Substitutions in a minibinder against dihydrofolate reductase

A phenylalanine on one helix of the target, dihydrofolate reductase from a Gemmatimonadota bacterium, lay against both helices of the 70-residue starting minibinder.

Target sequence: MRFRVYIAMSLDVYIATPDGAVDWLEPFFEEDYGYESFIREISCAVMGRVTYEQVLDFGEWPYPDHDVYVLSRSAIDGLPERAFAWSEEPEALVGRLEERKLDGDCWLIGGGQTIREFERLGYVDEYEVFVMPAFLGAGIPLFPSPFPAGALQLVSVMAWENGVVRLLYGRTLAGEQDPPTDGNQ

Starting binder: QKFTKKEKRKTLMRSAKRMMKKMRRKAAKRAANGDATEETLRRSKSRMFQLLAWIIAALAAIDDDDDDDD

Computed backbone of the complex, before any changes:
């Protein structure tokens, strides 16, 4: 099982305006960026409790066919059939998910504090980041500060005619996954 | 200008719902014009869920600063 981040950001690394608006994404959402391929690879998701409550406010639960772990220190009444409250440390959650032998990957929805903690522990396997050809100038950053320092391995780059770029980064494993020296520059 | 996390979540949800409404109106216009193929409808649905995925991730980034679930 791989733990994966899937998110859009501005070139200056914001996800929303200072007041929280996301309609800056409007010029870019008429394109197909491969969501069906992504979601088909996902068997479960992880989100915070407040995020879960806001997702319910959209109306219909969007993940009826996925296991969803909702991070909460307290019990949650009325969870969807495949949603589970989780109150333990990230290490225990990773162990639980690996024991379940689910056929697919885990989508780390977030938030940023959860992603930071998983990254600090070396548990984030992949970052799939869509960079919009826009500056927000100010806003809510994608990554909280401080964020764990480290190097990533480029897996692939894709670009669309509208100027959107997908960056796919993987985790660098010490000693066993160092890329060979490439004289082919 | 300072915004509370509750204000940011409210603005995010409002702007997200407005964008989704625009997407639904465009899909309906295509159907009314006879441009609704099975592939076109599938692509429109995929774009909607892709946007929803990005909105939910953005929402989660707002919520971490107020979330005391540690």
């Amino acid at each position: 099982m791989r733990f994966r981040v899937y998110i859009a950001m501005s070139l200056d690394v914001y996800i929303a305006t200072p007041d929280g608006a996301v309609d800056w994404l409007e010029p870019f959402f008429e394109e197909d960026y491969g969501y069906e391929s992504f979601i088909r690879e996902i068997s479960c998701a992880v989100m915070g409790r407040v995020t879960y409550e806001q997702v319910l406010d959209f109306g219909e639960w969007p993940y009826p066919d996925h296991d969803v772990y909702v991070l909460s220190r307290s019990a949650i009444d009325g969870l969807p059939e495949r949603a589970f409250a989780w109150s333990e440390e990230p290490e225990a959650l990773v162990g639980r998910l690996e024991e379940r032998k689910l056929d697919g990957d885990c989508w780390l929805i977030g938030g940023g504090q959860t992603i930071r903690e998983f990254e600090r522990l070396g548990y984030v396997d992949e970052y799939e980041v869509f960079v919009m050809p826009a500056f927000l100038g100010a806003g809510i950053p994608l990554f909280p500060s401080p964020f764990p320092a480290g190097a990533l391995q480029l897996v692939s780059v894709m670009a669309w005619e509208n100027g959107v770029v997908r960056l796919l980064y993987g985790r660098t494993l010490a000693g066993e996954q160092d890329p060979p020296t490439d004289g082919n520059q | 200008q300072k915004f509370t996390k509750k204000e940011k979540r409210k603005t995010l949800m409002r702007s997200a719902k407005r964008m989704m409404k625009k997407m639904r109106r465009k899909a309906a216009k295509r159907a009314a014009n006879g441009d609704a193929t099975e592939e076109t409808l599938r692509r429109s649905k995929s774009r909607m869920f892709q946007l929803l995925a990005w909105i939910i991730a953005a929402l989660a980034a707002i919520d971490d600063d107020d979330d005391d679930d540690d």

That phenylalanine was target F58. The binder's first helix ran past acidic target residues, including D23, E26 and D57, while its second reached the strands bearing target Y6, I7 and F130 and ended in an aspartate tail. All structures and binding effects here were computed rather than measured. Each round made substitutions in the incumbent, the best design so far, and was judged against it.

Round 1 was F49D/W54F: a better binder, by prediction. On the second helix, binder F54 kept the tryptophan's contacts with target Y6, I7, A8 and F130 but exchanged M132 for F29, while binder D49 still rested on target Y35. Binder Q50 gained a hydrogen bond to target Y6. The smaller ring may have fitted better, though neither substitution was tested alone. This variant became the incumbent.

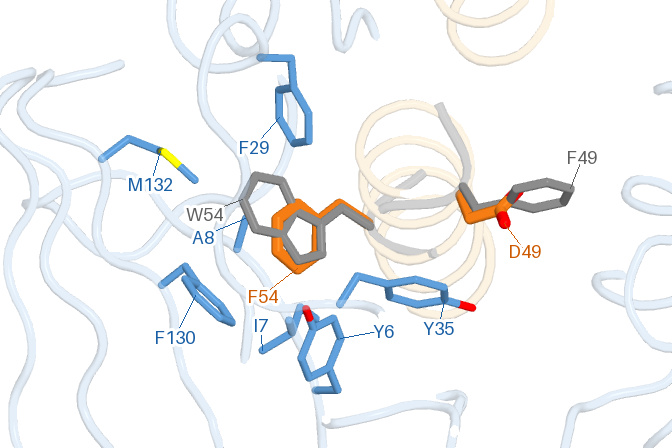
W54F and F49D near target Y6, F29, Y35 and F130, with old side chains gray, new ones orange and target residues blue. The close-ups each come from a single predicted structure, whose polar contacts are dashed; the text goes by what most predictions agree on, which may be fewer bonds.

In round 2, the K22A/D66E variant showed essentially unchanged predicted binding. Alanine removed a first-helix salt bridge to target E26, suggesting that this charge pair contributed little. In the binder's tail, position 66 only grazed the target in either form. The incumbent stayed.

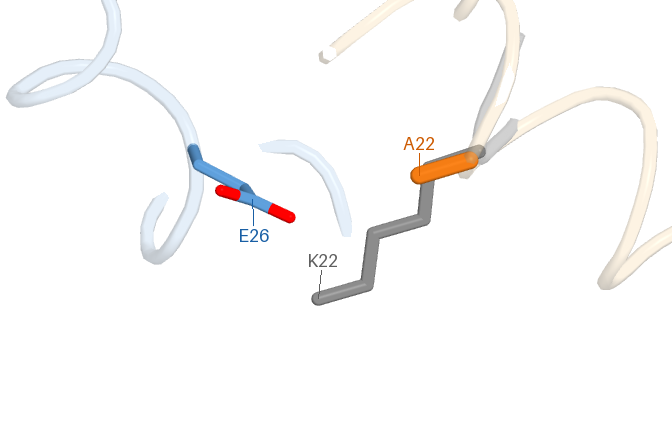
K22A beside target E26.

Following R9Q/D63N in round 3, the modelled complex bound about as before, and the incumbent remained. Binder Q9 largely lost the arginine's packing against target V50 and Q54. At the end of the second helix, binder N63 still hydrogen-bonded to target T51, but traded the bond to its backbone for one to target Q54. Neither charge seemed essential.

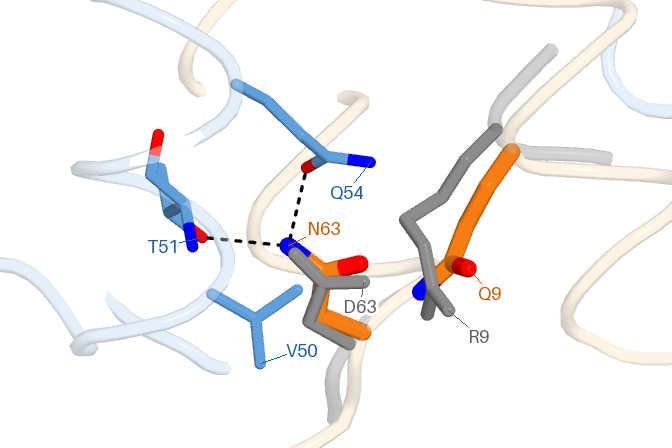
D63N and R9Q with target V50, T51 and Q54.

Predicted binding after R9P/L59A, in round 4, was greatly reduced, and the pair was discarded. Binder L59 had packed against target T51 and Q54, which alanine scarcely reached. Binder P9 lost most of its contact with target V50 and Q54, but glutamine had done so harmlessly. The likelier causes were the missing leucine or proline's tendency to disrupt a helix.

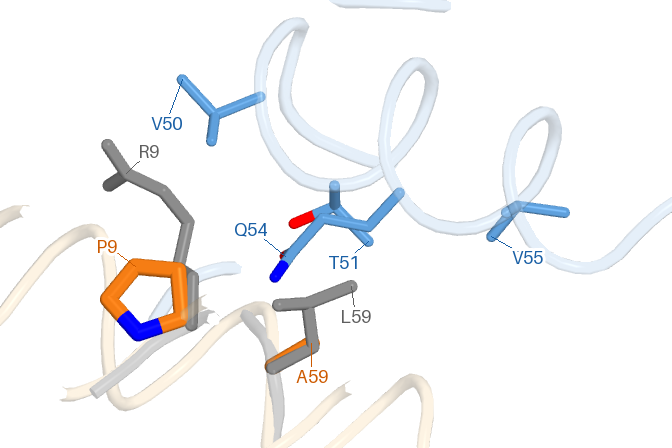
L59A and R9P with target V50, T51, Q54 and V55.

In round 5, R18H/K22V appeared to have little effect on computed binding, leaving the incumbent in place. The first helix gave up its salt bridges to target D23 and E26. Such pairs often add little when water competes for the charges, which may have applied here.

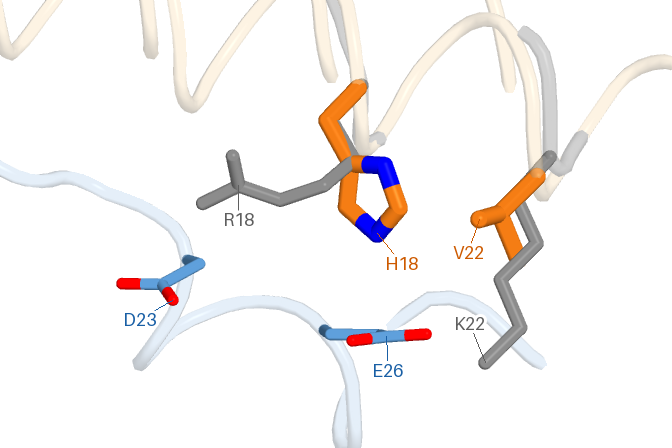
K22V and R18H with target D23 and E26.

S15A/A58M, in round 6, appeared inconsequential for predicted binding and was not kept. Binder A15 lost the serine's hydrogen bond to the backbone of target V22. On the second helix, binder M58 kept contact with target I15 and also reached target A8 and L25. The gain and loss may have cancelled, or both may have been minor.

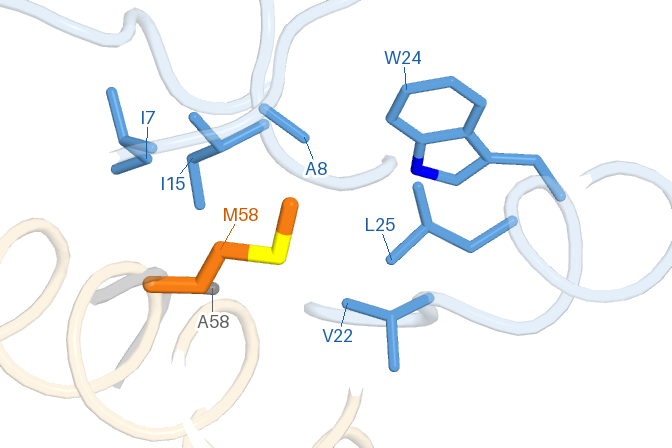
A58M among target A8, I15, V22 and L25.

Round 7 was Q50F/L51V: a worse binder in the prediction, so the incumbent held. Binder F50 lay against target Y6, Y33, Y35 and F130 but could not make the glutamine's hydrogen bond to Y6. Binder V51 still touched target F29, while binder K17 lost its salt bridge to target D57. The ring's bulk or valine's poor helix propensity could have been responsible.

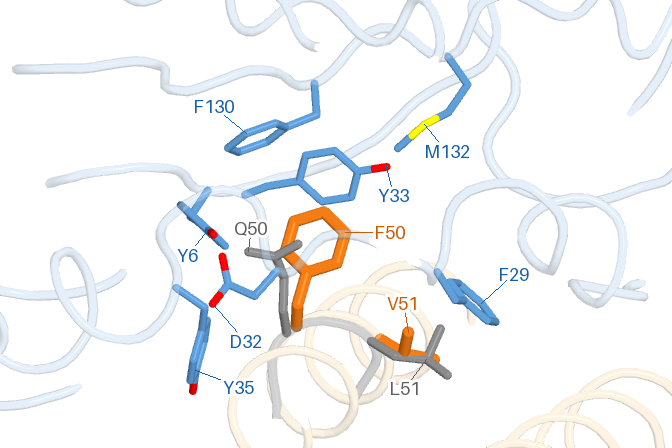
Q50F and L51V with target Y6, F29, Y33, Y35 and F130.

In round 8, the D49V/A57W variant showed reduced predicted binding and was dropped. Binder position 49 stayed against target Y35. Binder A57 had packed only against target I7, whereas tryptophan also reached target V5, I15, I115 and L142. Binder A60 lost target I109, and the K17 salt bridge again disappeared, suggesting that the large ring disturbed the binder's seating.

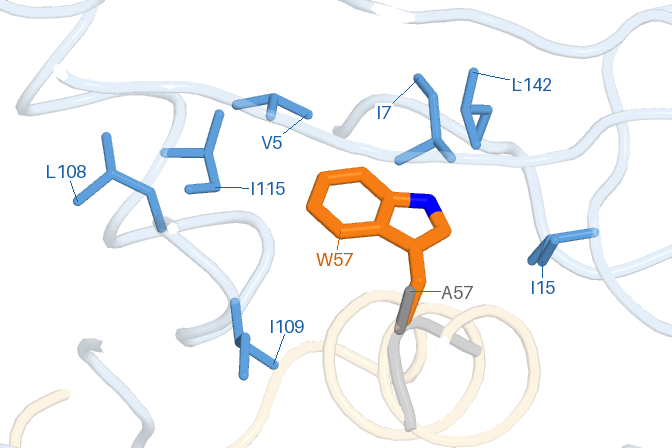
A57W among target V5, I7, I15, I115 and L142.

Following T11A/A60F in round 9, the modelled complex showed impaired binding, and the incumbent stood. Binder A11 lost the threonine's hydrogen bond to the backbone of target D19 and its packing against G20 and A21. Binder A60 had sat against target I109 and G110; phenylalanine left I109 and spread to target residues including M47, T51, L71 and T114. Either crowding there or the loosened first helix could explain the result.

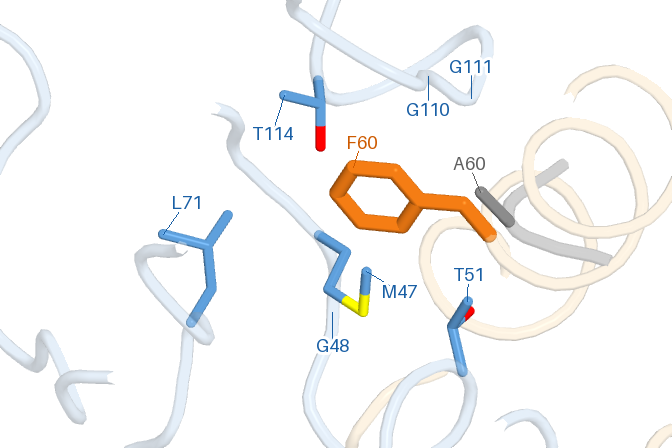
A60F among target M47, T51, L71, G110 and T114.

Computed binding after F54L/L59Q, in round 10, fell sharply, and neither substitution was retained. Binder L54 kept most of the phenylalanine's neighbours but lost target F130. The polar binder Q59 kept target Q54 but lost T51. Together with round 4, this suggested that leucine mattered at binder position 59, although it was never replaced alone.

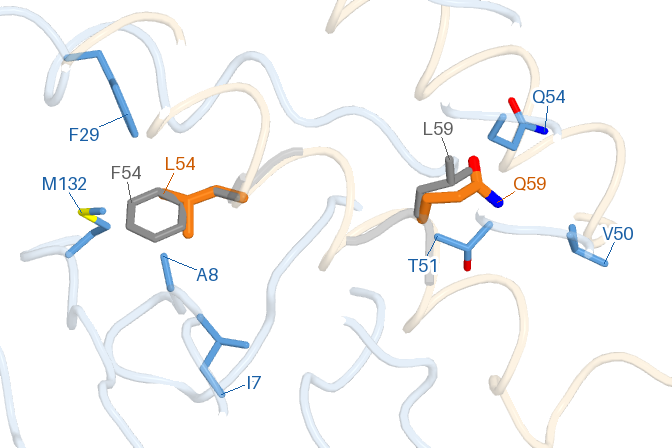
F54L and L59Q with target I7, A8, F29, T51 and Q54.

In round 11, Q50V/F54M appeared to leave predicted binding much the same, and the incumbent continued. Binder M54 preserved the phenylalanine's contacts, including target F130. Binder V50 packed against target Y6 instead of hydrogen-bonding to it, so losing that bond was probably not enough to explain round 7.

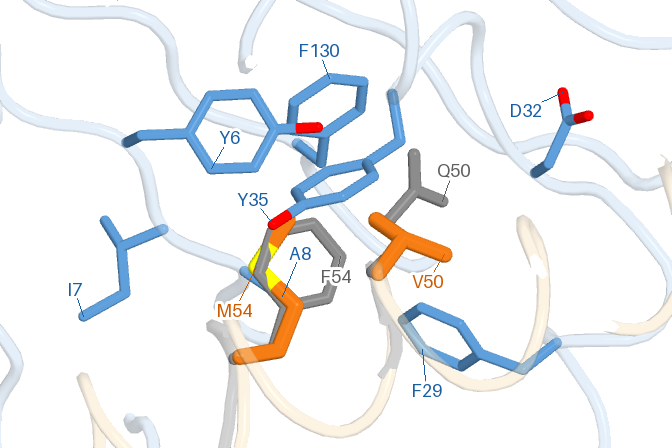
F54M and Q50V with target Y6, F29, Y35 and F130.

D64I/D65E, in round 12, appeared detrimental to modelled binding and was set aside. At the start of the tail, binder D64 had hydrogen-bonded to the backbone of target G112 and Q113, which an isoleucine side chain cannot do. Binder position 65 merely brushed target Q113 before and after, making the lost bonds the more plausible cause.

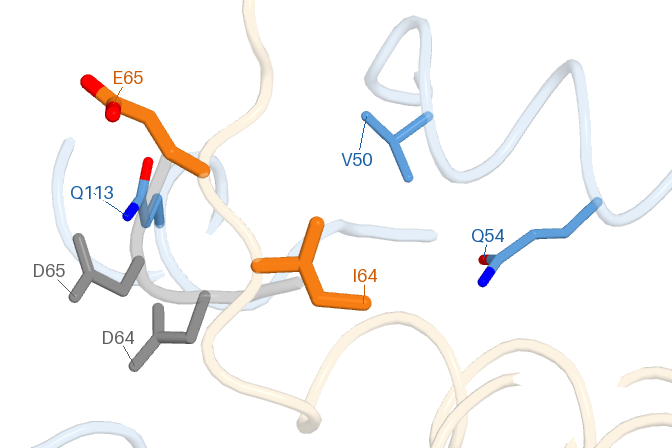
D64I and D65E near target V50, Q54 and Q113, with the old binder laid onto the new pose.

Round 13 was S46V/A61I: a better binder, as computed. On the second helix, binder A61 had touched only target I15, whereas isoleucine also reached the hydrophobic I7 and L142. Binder V46 kept target E36 and added D32, and binder D67 gained a salt bridge to target R73. Fuller hydrophobic packing was a plausible reason, though the credit could not be divided. Both substitutions entered the new incumbent.

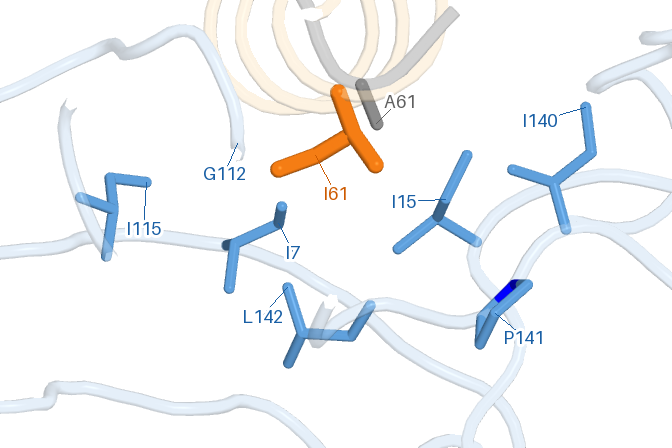
A61I among target I7, I15 and L142.

In round 14, the M19L/D64N variant showed about the same predicted binding and was not adopted. Binder L19 kept target E26 but lost V22 and D23. Binder N64 still hydrogen-bonded to the backbone of target Q113. Set beside the earlier isoleucine, this suggested that hydrogen bonding mattered more than charge at that position.

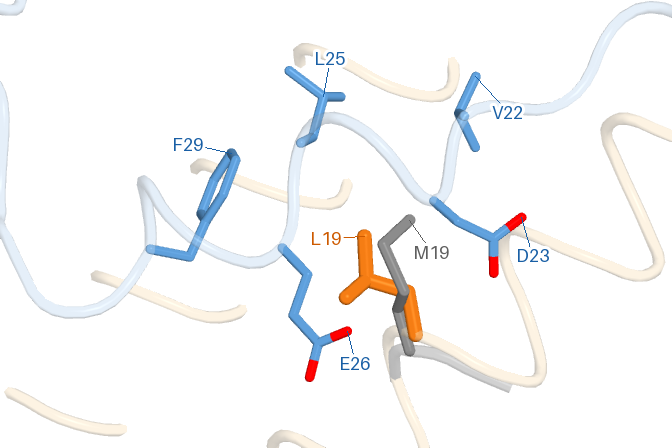
M19L near target V22, D23 and E26.

Following F3H/R18G in round 15, the complex showed no clear change in computed binding, and the incumbent stayed. In the binder's opening loop, H3 kept target D19 but lost P18. Glycine removed the salt bridge to target D23, which again seemed dispensable.

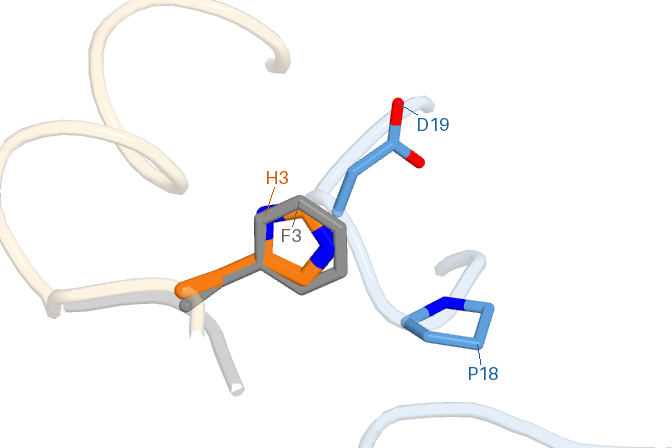
F3H beside target P18 and D19.

Predicted binding after F3Y/D65L, in round 16, was roughly unchanged, so the incumbent remained. Binder Y3 preserved the ring's contacts with target P18 and D19. Binder L65 exchanged hydrogen bonds to target G111 and T114 for packing against I140. Binder D64 picked up a bond to the backbone of target T114, perhaps compensating.

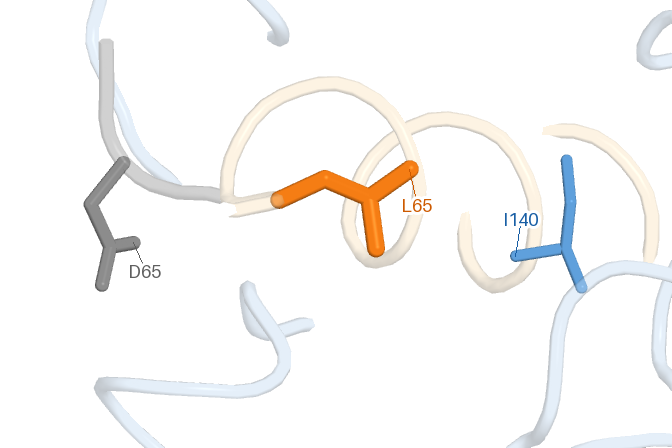
D65L beside target I140, with the old binder laid onto the new pose.

In round 17, I61W/I62W appeared to impair predicted binding severely and was rejected. Binder W61 added target V5, I115 and F143 to the isoleucine's neighbours and hydrogen-bonded to the target backbone. Binder W62 kept target I140 and added I15 and P141. These gains did not explain the decline, but binder R9, V46 and R47 lost contacts, hinting that adjacent tryptophans were too bulky to seat well.

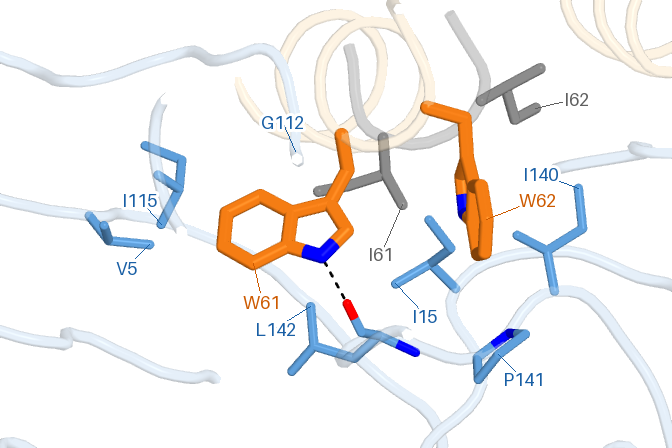
I61W and I62W among target V5, I15, I115, I140, P141 and L142.

The best design overall was the incumbent from round 13, carrying S46V/F49D/W54F/A61I. It was predicted to bind better than the starting binder, with a confidently modelled interface.

Final binder: QKFTKKEKRKTLMRSAKRMMKKMRRKAAKRAANGDATEETLRRSKVRMDQLLAFIIAALAIIDDDDDDDD

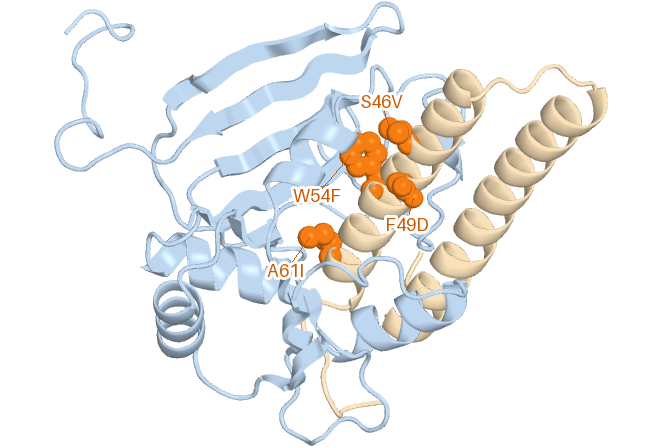
The whole final complex, with the target pale blue, the binder pale orange and the side chains of S46V/F49D/W54F/A61I as orange spheres.

The predictions favored a binder whose second helix carried hydrophobic side chains of well-matched size, although paired substitutions make each assignment an inference. Binder position 54 suited phenylalanine or methionine reaching target F130, position 59 suited leucine against target T51 and Q54, and position 61 suited isoleucine against target I7, I15 and L142. Binder V46 and D49 accompanied the gains. At binder position 64, the predictions favored aspartate or asparagine, able to hydrogen-bond to the target backbone near Q113. The binder's packing around target F58, including M13, L52 and I55, was retained but never varied, while the salt bridges from binder R18 and K22 seemed optional.

The predictions disfavored variants with large rings at binder positions 50, 57 or 60, tryptophans at 61 and 62, proline at 9, isoleucine at 64, or a small or polar residue at 59. Along the second helix, they favored a snug fit over simply touching more of the target.